Side-chain edits in an antibody Fv against 8-oxo-dGTP diphosphatase

The target is a bacterial 8-oxo-dGTP diphosphatase: MEKFAIPCVAAIIEKIINNEKYILIQTRQKENGAETNGMLEVPAGKIREYENIFEALRREVREETGLTITKILGEDKKISNLIKGNEVISYTPYCITQNLSGAYSIILNTFLCEAEGELLTETNESQNIHWIKIEELKKILKNNPEKIFLLHINALQKYLGI

The starting Fv, with VH and VL each numbered sequentially: VH: QVQLVQSGAEVKKPGASVKVSCKGSGYTFIFVMIHWVRQAPGQRLEWIGEINPEFGDTKYNQKFKGRVTLTVDISASTAYMELSSLRSEDTAVYYCARVGGILTLELDIWGQGTLVTVSS VL: DVVMTQSPLSLPVTPGEPASISCRSSQSLLENYYPPRLNWYLQKPGQSPQLLIYGADYRESGVPDRFSGSGSGTDFTLKISRVEAEDVGVYYCMQIRHDPYTFGQGTKVEIK

In silico complex, binder last:
């Protein structure tokens, strides 16, 4: 039986605090956790069948963090067509990542975003959602990359210029 | 509707100070940066500075160093620009504008402008 | 300070004809990971500036599609494919890459 890769989205959410750049990061915690529990990740999730990818990103960020996305870089350049009742969109994410081995096969579409609202960290005991300074994240990726969930490493290295 | 409403025109003498207000409505004020820009008669637009209401951090055009102060009153959804030691060349229309997004830094909504006239 | 140079400074146009405004920056406006740090504004007579184009070629919501922007690095262009009477005013480019942020001189577009 043929199996297919799972399409997913991820958000690199920027914020400026005291004239310095931060992104939102969280600690991975799954009910049936494996060795990946405790790793750092950005908000991410699966695209549902026929779900607009930008709406999938908004939904996942809202559910995981409590924030509301206010802008997604590149969304304003998407191409849309409606032909015989069929809607098609074309878009360019910031980075597309595919794992070529492991327990599951993912196509991860990563976008640069900004958002507003209050984080769920006060009510989200299993995730430890917080803003991290990009210079601190650079140190983690250089010195201890194993702390970062594998599917995010390449996109974060691209984003940080390392 | 998203809008920025500024205080009315001011006439000042050289050496005085002026404080212009900019009240935001129709959006969540604390999450959106405010810039200040002026336009002297017949001149191009000139950037004065910016303030992040959430944290109060500011950035100023060095041309105005020591004479300009940007503040916010979050409970009133109002930004302020104070310019001191006024000179005749400070006669201009002063605008506030908000940042539509930090990824692209566009000034998407502008106040109506406040004429400040400095004369003896 | 980064110098923004617009050309022409005065642009009389016939309604229905195209118009083109050049904006040149003394330094590159590219920043890694982002669109070029160049925005276009229109200041109609007696009004505040209004945003037309951001990131060199992104059209602001509600701006007619006869307006388009292009360029990268140091050379940028605003085009109006078919000028209408409501398009009169002064057009400014603004760079947001380098502190302090700076504007071009303005291009006055008027119907002849």
């Amino acid at each position: 039986m043929e199996k297919f890769a799972i399409p997913c989205v991820a958000a690199i959410i920027e914020k400026i605090i005291n004239n310095e750049k931060y992104i939102l990061i969280q600690t991975r915690q799954k009910e049936n956790g494996a060795e990946t529990n405790g790793m750092l990740e950005v908000p991410a999730g699966k695209i549902r069948e026929y779900e607009n990818i930008f709406e999938a990103l908004r939904r996942e960020v809202r559910e995981e963090t409590g924030l509301t996305i206010t802008k997604i870089l590149g969304e304003d350049k998407k191409i849309s067509n409606l032909i015989k009742g069929n809607e098609v969109i074309s878009y360019t994410p910031y980075c597309i990542t595919q794992n070529l081995s492991g327990a599951y096969s993912i196509i991860l579409n990563t976008f640069l975003c900004e958002a507003e609202g209050e984080l769920l960290t006060e009510t989200n005991e299993s995730q430890n959602i917080h803003w991290i300074k990009i210079e601190e994240l650079k140190k983690i990726l250089k010195n201890n990359p194993e702390k970062i969930f594998l599917l995010h490493i390449n996109a974060l290295q691209k984003y940080l210029g390392i | 509707q998203v809008q920025l409403v500024q205080s009315g025109a001011e006439v000042k003498k050289p050496g005085a100070s002026v404080k212009v207000s900019c009240k935001g409505s129709g959006y969540t004020f604390i999450f959106v940066m405010i810039h200040w820009v002026r336009q002297a008669p017949g001149q191009r637009l000139e950037w004065i500075g910016e303030i992040n209401p959430e944290f109060g951090d500011t950035k100023y055009n060095q041309k105005f160093k020591g004479r300009v102060t940007l503040t916010v009153d979050i409970s009133a959804s109002t930004a302020y620009m104070e310019l001191s030691s006024l000179r005749s060349e400070d006669t201009a229309v002063y605008y506030c504008a908000r940042v539509g997004g930090i990824l692209t830094l566009e000034l998407d909504i502008w106040g109506q402008g406040t004429l400040v006239t400095v004369s003896s | 300070d980064v110098v923004m140079t617009q050309s022409p400074l005065s642009l009389p146009v016939t309604p229905g004809e195209p118009a083109s405004i050049s904006c040149r920056s003394s330094q590159s406006l590219l920043e890694n990971y982002y669109p070029p740090r160049l925005n276009w504004y229109l200041q109609k007579p007696g009004q505040s500036p209004q945003l037309l184009i951001y990131g060199a070629d992104y059209r602001e919501s509600g701006v007619p599609d006869r307006f388009s922007g292009s360029g990268s690095g140091t050379d940028f262009t605003l085009k109006i494919s078919r000028v209408e009477a409501e398009d009169v005013g002064v057009y400014y480019c603004m760079q947001i890459r380098h502190d302090p942020y700076t504007f071009g001189q303005g291009t006055k577009v008027e119907i002849k």

All structures and outcomes here come from computation, and none has been measured.

Step 1. The short version for VH D57H: likely far worse binding than the starting design, our first parent. Asp57 in CDR-H2 lies against target Asn18 and Asn19 and hydrogen-bonds to the Asn19 backbone. The variant cannot be placed reliably, but a bulkier ring may be a poor substitute for a compact acceptor at this loop.

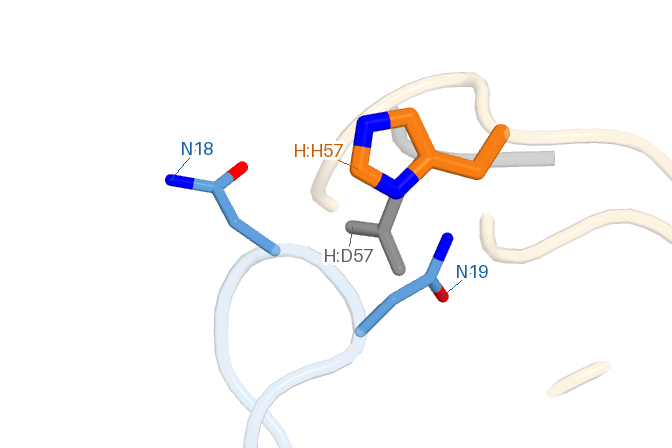
VH D57H near target Asn18 and Asn19, with the old side chain gray, the new one orange and target residues blue. Each close-up shows one of several predicted models, with close polar atoms joined by dashes; the text counts only contacts that most of the models share.

Step 2. Predicted binding after VH F31N/E54R is far worse than the parent's. VH Phe31 rests on target Glu116 and Gly117, while VH Glu54 forms a salt bridge with target Lys15. No dependable structure emerges. Losing the ring or putting a positive charge beside the lysine could each be responsible.

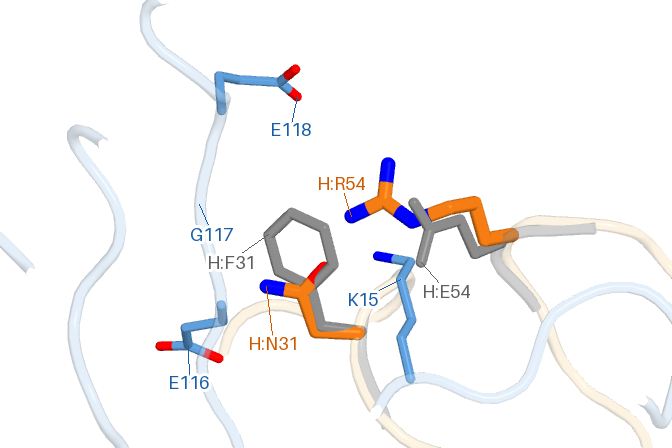
VH F31N/E54R laid onto the parent's pose, with target Lys15, Glu116, Gly117 and Glu118.

Step 3. In terms of predicted binding, VL Y34F is a large setback. Tyr34 in CDR-L1 hydrogen-bonds to target Glu14 and Lys21. Phenylalanine lacks only the hydroxyl, yet the binding mode becomes uncertain, which suggests that these polar bonds matter.

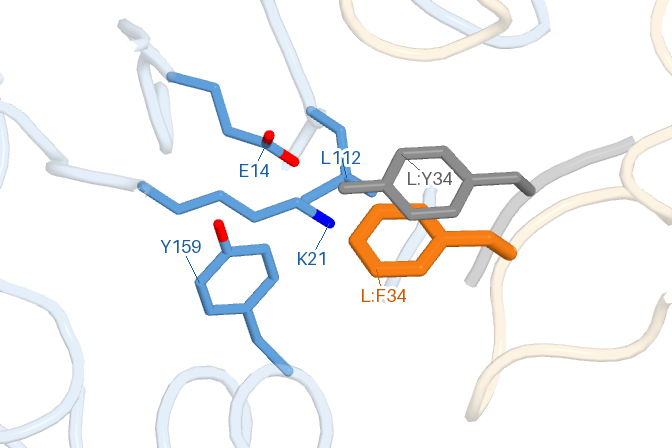
VL Y34F with target Glu14, Lys21, Leu112 and Tyr159.

Step 4. VH T104W/VL Y58R leaves the modelled hold on the target much looser. VH Thr104 only grazes target Lys71 and Leu73, and VL Tyr58 leans on target Lys77. Tryptophan may crowd its site, or arginine may repel Lys77, but paired edits and an unreliable structure leave the cause open.

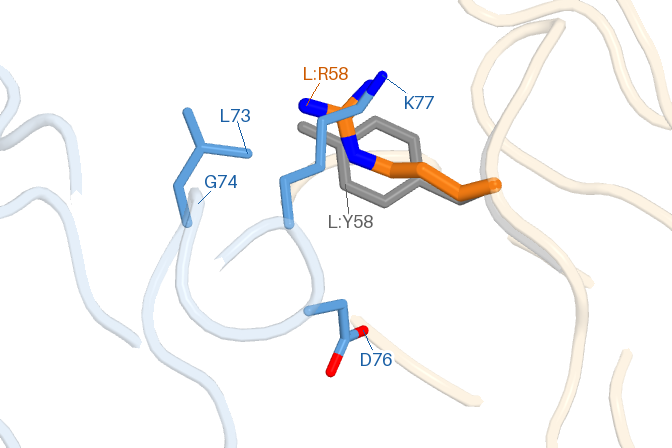
VL Y58R laid onto the parent's pose, with target Leu73, Gly74, Asp76 and Lys77.

Step 5. The short version for VH G101S: likely better binding. Gly101 in CDR-H3 scarcely reaches target Lys71 and Glu114, whereas serine packs against the first and hydrogen-bonds to the second. Its neighbours adjust: VH Leu103 gains packing on Lys71, and VL Tyr54 gains a hydrogen bond to it. These gains appear to outweigh the loss of the Leu103 backbone bond to Glu114 and of the VH Glu106 salt bridge to Lys71. This variant becomes the parent.

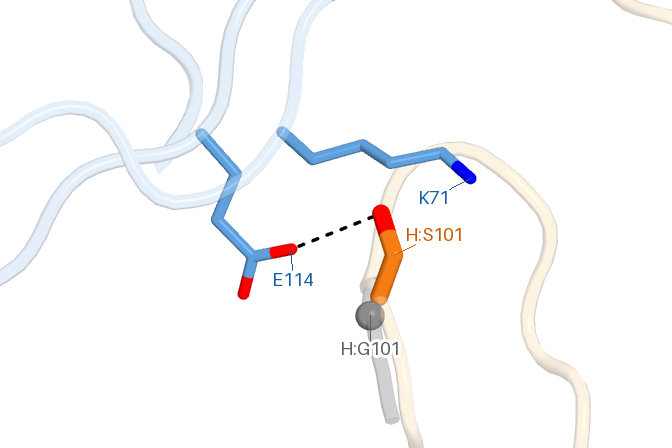
VH G101S with target Lys71 and Glu114.

Step 6. Binding after VH G100V/I102V is predicted to be far worse than the parent's. VH Gly100 lightly touches target Glu114. VH Ile102 packs across target Glu14, Lys15, Ile16 and Glu114, and its backbone bonds to Glu114. The variant has no trustworthy placement. Valine could strain the loop at 100 or underfill the site at 102, and this step cannot separate the two.

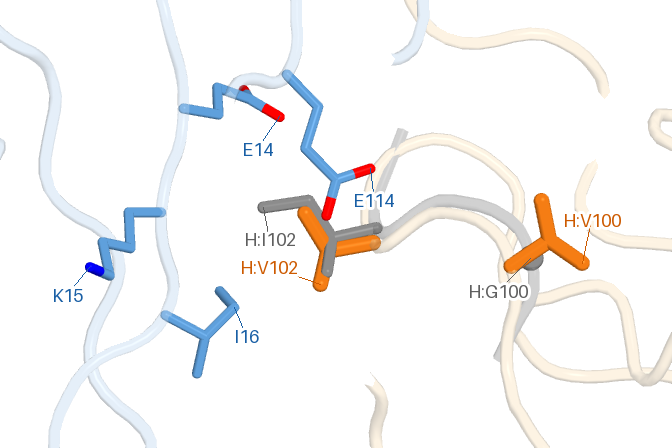
VH G100V/I102V with target Glu14, Lys15, Ile16 and Glu114.

Step 7. In terms of computed binding, VH S101E is a large loss. The parent's serine hydrogen-bonds to target Glu114 and lies against target Lys71. Glutamate yields no reliable complex, plausibly because it is longer and brings a negative charge to an acidic partner.

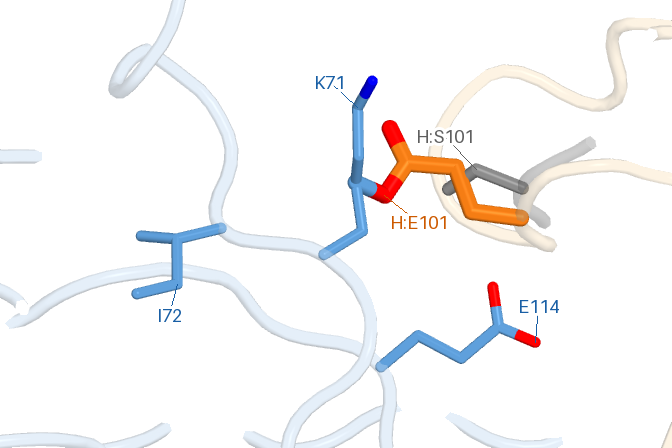
VH S101E with target Lys71, Ile72 and Glu114.

Step 8. VH M33L leaves the predicted hold tighter. Met33 in CDR-H1 has no consistent contact with the target, and leucine only brushes target Ile16, so the contacts do not explain the gain. The edit is carried forward.

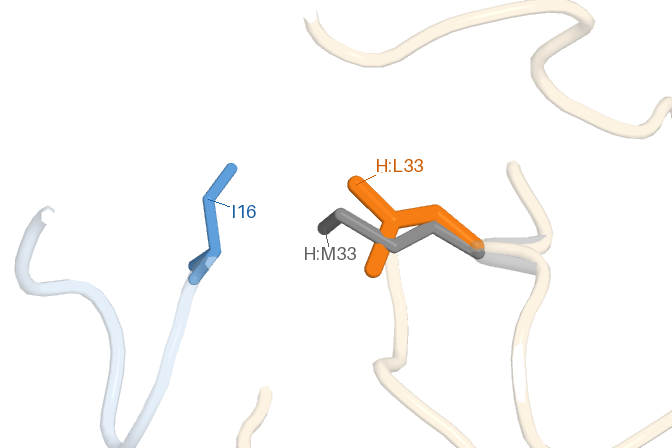
VH M33L with target Ile16.

Step 9. The short version for VH V32K/G56R: likely better binding. Val32 in CDR-H1 makes no lasting contact, but the longer, positive lysine forms a salt bridge with target Glu116. VH position 56 stays uninvolved as either glycine or arginine. The bridge is a plausible explanation, though neither edit is tested alone. Both join the parent.

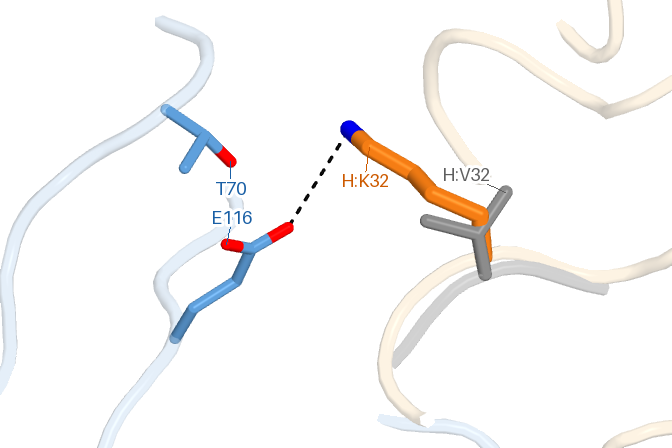
VH V32K with target Thr70 and Glu116.

Step 10. Expected binding after VH T104R is worse than the parent's. Where threonine skims target Lys71 and Leu73, arginine forms a salt bridge with target Asp76. It also presses its positive charge close to Lys71, which loses its hydrogen bond with VL Tyr54. The new bridge seems not to repay that disturbance, so read the charges all around a site before adding one.

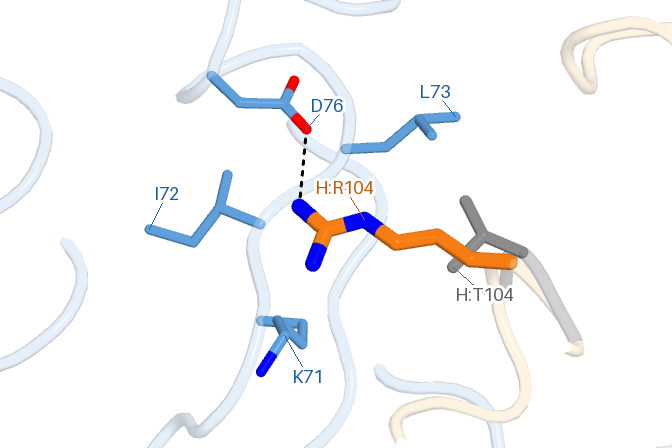
VH T104R with target Lys71, Ile72, Leu73 and Asp76.

Step 11. In terms of predicted binding, VL Y58E is neither a gain nor a loss. Tyr58 in CDR-L2 lies against target Asp76 and Lys77. Glutamate forms a salt bridge with Lys77 but sits near the like charge of Asp76, and these effects may cancel. Elsewhere, VH Leu103 gains packing on target Leu73, while VL Asp57 loses its backbone hydrogen bond to Lys77. The parent stays.

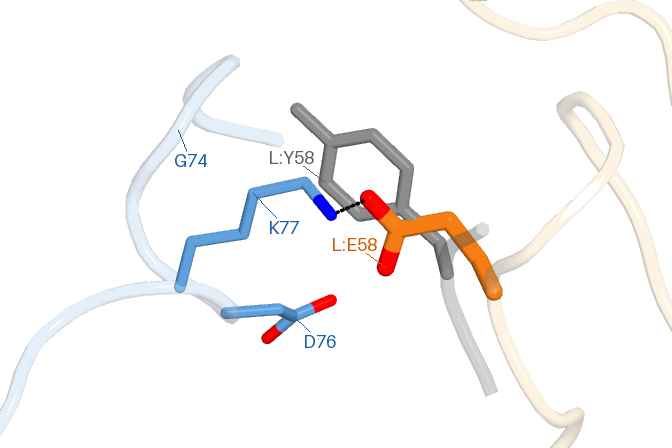
VL Y58E with target Gly74, Asp76 and Lys77.

Step 12. VH F55Y leaves the computed hold about as it was. Either ring at this CDR-H2 position rests on target Lys15 and Ile17. The added hydroxyl finds no partner, so the ring probably does the work. The edit is not kept.

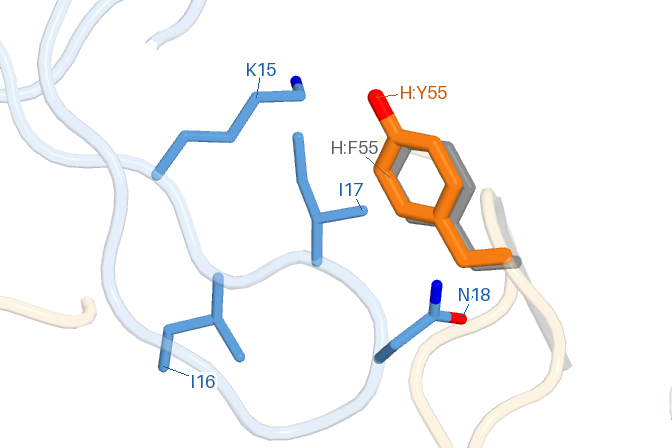
VH F55Y with target Lys15, Ile16, Ile17 and Asn18.

Step 13. The short version for VH N52D: likely worse binding. Asn52 in CDR-H2 hydrogen-bonds to the backbone of target Ile16, which aspartate hardly touches. Asparagine's amide can donate a hydrogen bond and a carboxylate cannot, which may be the difference. VH Asp57 also loses its bond and packing with target Asn19, and the VL Asp57 backbone lets go of target Lys77.

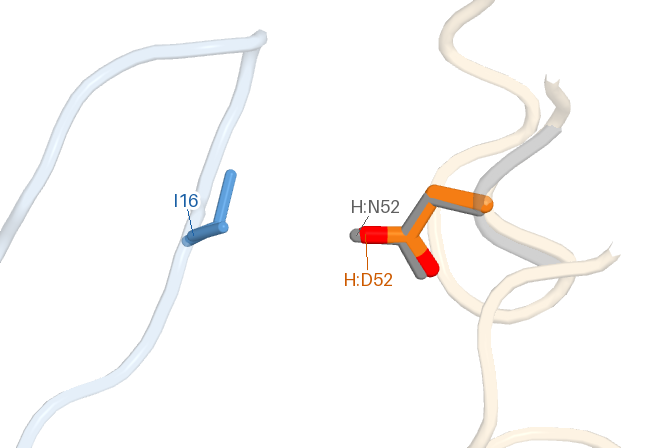
VH N52D with target Ile16.

Step 14. Modelled binding after VL Y33M is on par with the parent's. In the parent, this CDR-L1 tyrosine hydrogen-bonds to target Glu14, Lys21 and Tyr159 and nestles against target Tyr94, Leu112 and Tyr159. Methionine keeps the packing without the bonds, suggesting that hydrophobic contact is what counts here, in contrast to neighbouring VL Tyr34. The parent is unchanged.

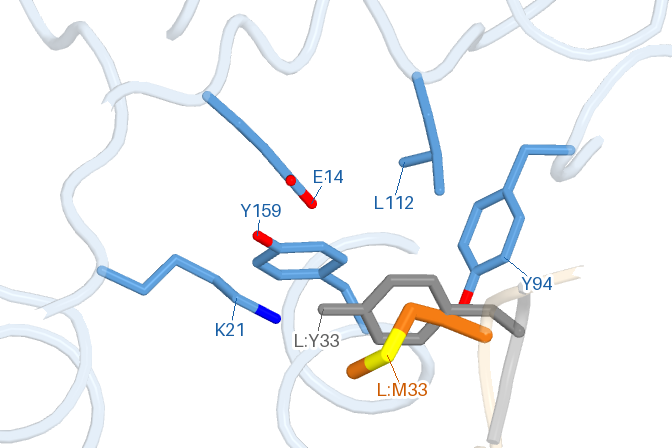
VL Y33M with target Glu14, Lys21, Tyr94, Leu112 and Tyr159.

Step 15. In terms of expected binding, VH I102H is a move backward. Histidine keeps the backbone bond to target Glu114 and the packing on target Ile16 and Glu114, but gives up isoleucine's contact with Glu14 and Lys15. The VL Asp57 backbone bond to target Lys77 goes too. A flat, polar ring probably fits this strand surface less well than a branched aliphatic chain.

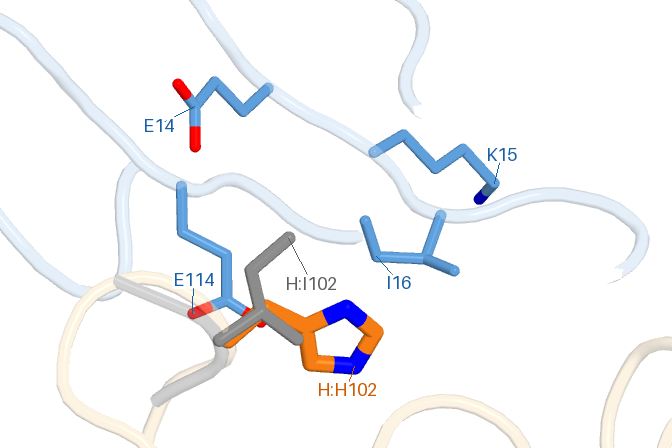
VH I102H with target Glu14, Lys15, Ile16 and Glu114.

Step 16. VL Y58F leaves the predicted hold much as it was. Phenylalanine covers target Asp76 and Lys77 just as tyrosine does, so this hydroxyl appears dispensable. The parent keeps its tyrosine.

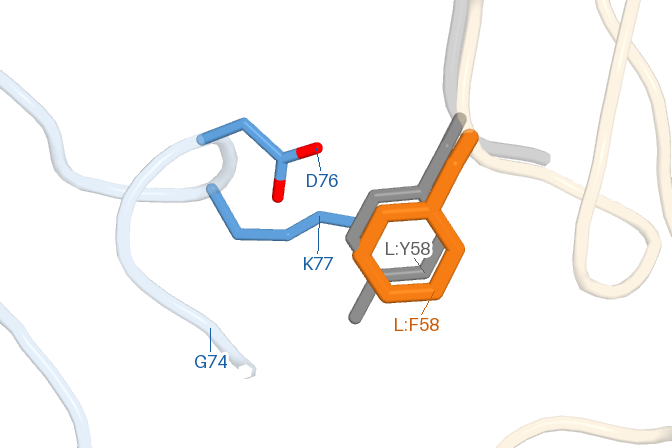
VL Y58F with target Gly74, Asp76 and Lys77.

Step 17. The short version for VH S101R: likely far worse binding. Arginine still packs against target Lys71, but brings a like charge to it and lacks serine's hydrogen bond to target Glu114. The VL Asp57 backbone bond to target Lys77 is also lost. VH Leu103 gains packing on target Leu112 and a backbone bond to Glu114, and VL Glu31 pairs with target Lys21, without rescuing the design. Taken with step 7, this suggests that a site between opposite charges suits a small, neutral hydrogen-bonding group.

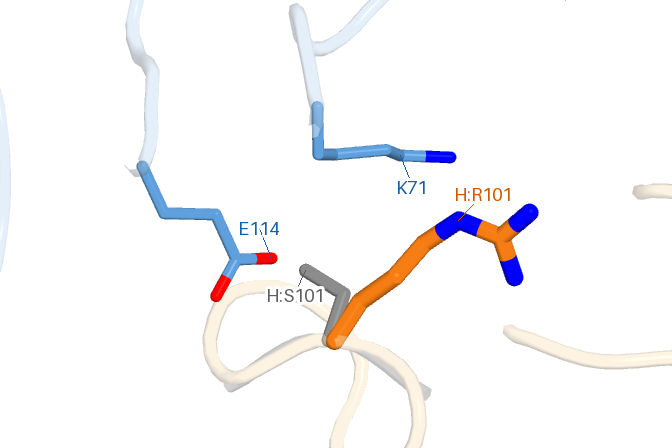
VH S101R with target Lys71 and Glu114.

The best design carries VH V32K/M33L/G56R/G101S. It is predicted to bind far better than the start, and its interface is modelled with confidence.

Its sequence: VH: QVQLVQSGAEVKKPGASVKVSCKGSGYTFIFKLIHWVRQAPGQRLEWIGEINPEFRDTKYNQKFKGRVTLTVDISASTAYMELSSLRSEDTAVYYCARVGSILTLELDIWGQGTLVTVSS VL: DVVMTQSPLSLPVTPGEPASISCRSSQSLLENYYPPRLNWYLQKPGQSPQLLIYGADYRESGVPDRFSGSGSGTDFTLKISRVEAEDVGVYYCMQIRHDPYTFGQGTKVEIK

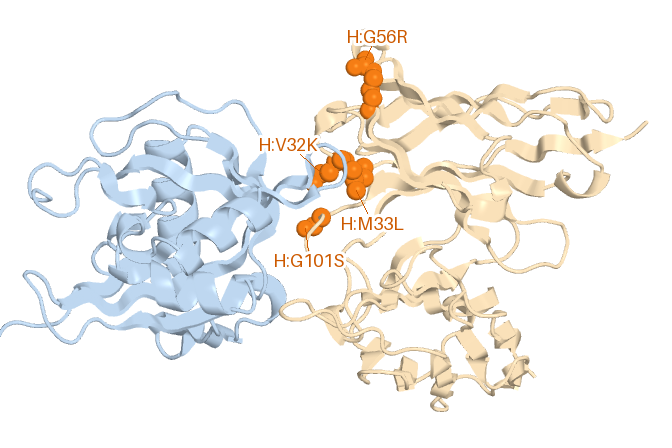
The whole final complex, with the target pale blue, the binder pale orange and side chains that differ from the start as orange spheres.

The predictions favor a CDR-H3 that fits closely against the target's strands. That means a small hydroxyl side chain at VH 101, between target Lys71 and Glu114, followed by the aliphatic packing of VH Ile102 and Leu103. In CDR-H2, they favor Asn52 and Asp57 for bonding to the target backbone, and accept either phenylalanine or tyrosine at 55. Leucine is preferred to methionine at VH 33, for unclear reasons. VH Phe31 and the salt bridges from VH Lys32 and Glu54 look worth keeping, although their evidence comes only from paired edits.

In VL, the predictions favor the Tyr34 hydroxyl facing target Glu14 and Lys21, with a side chain capable of hydrophobic packing at 33. VL 58 is more permissive, taking tyrosine, phenylalanine or glutamate. The changes they disfavor are long charged side chains at VH 101, arginine beside target Lys71, histidine at VH 102, and the loss of hydrogen bonds from VH Asn52, VH Asp57 or VL Tyr34.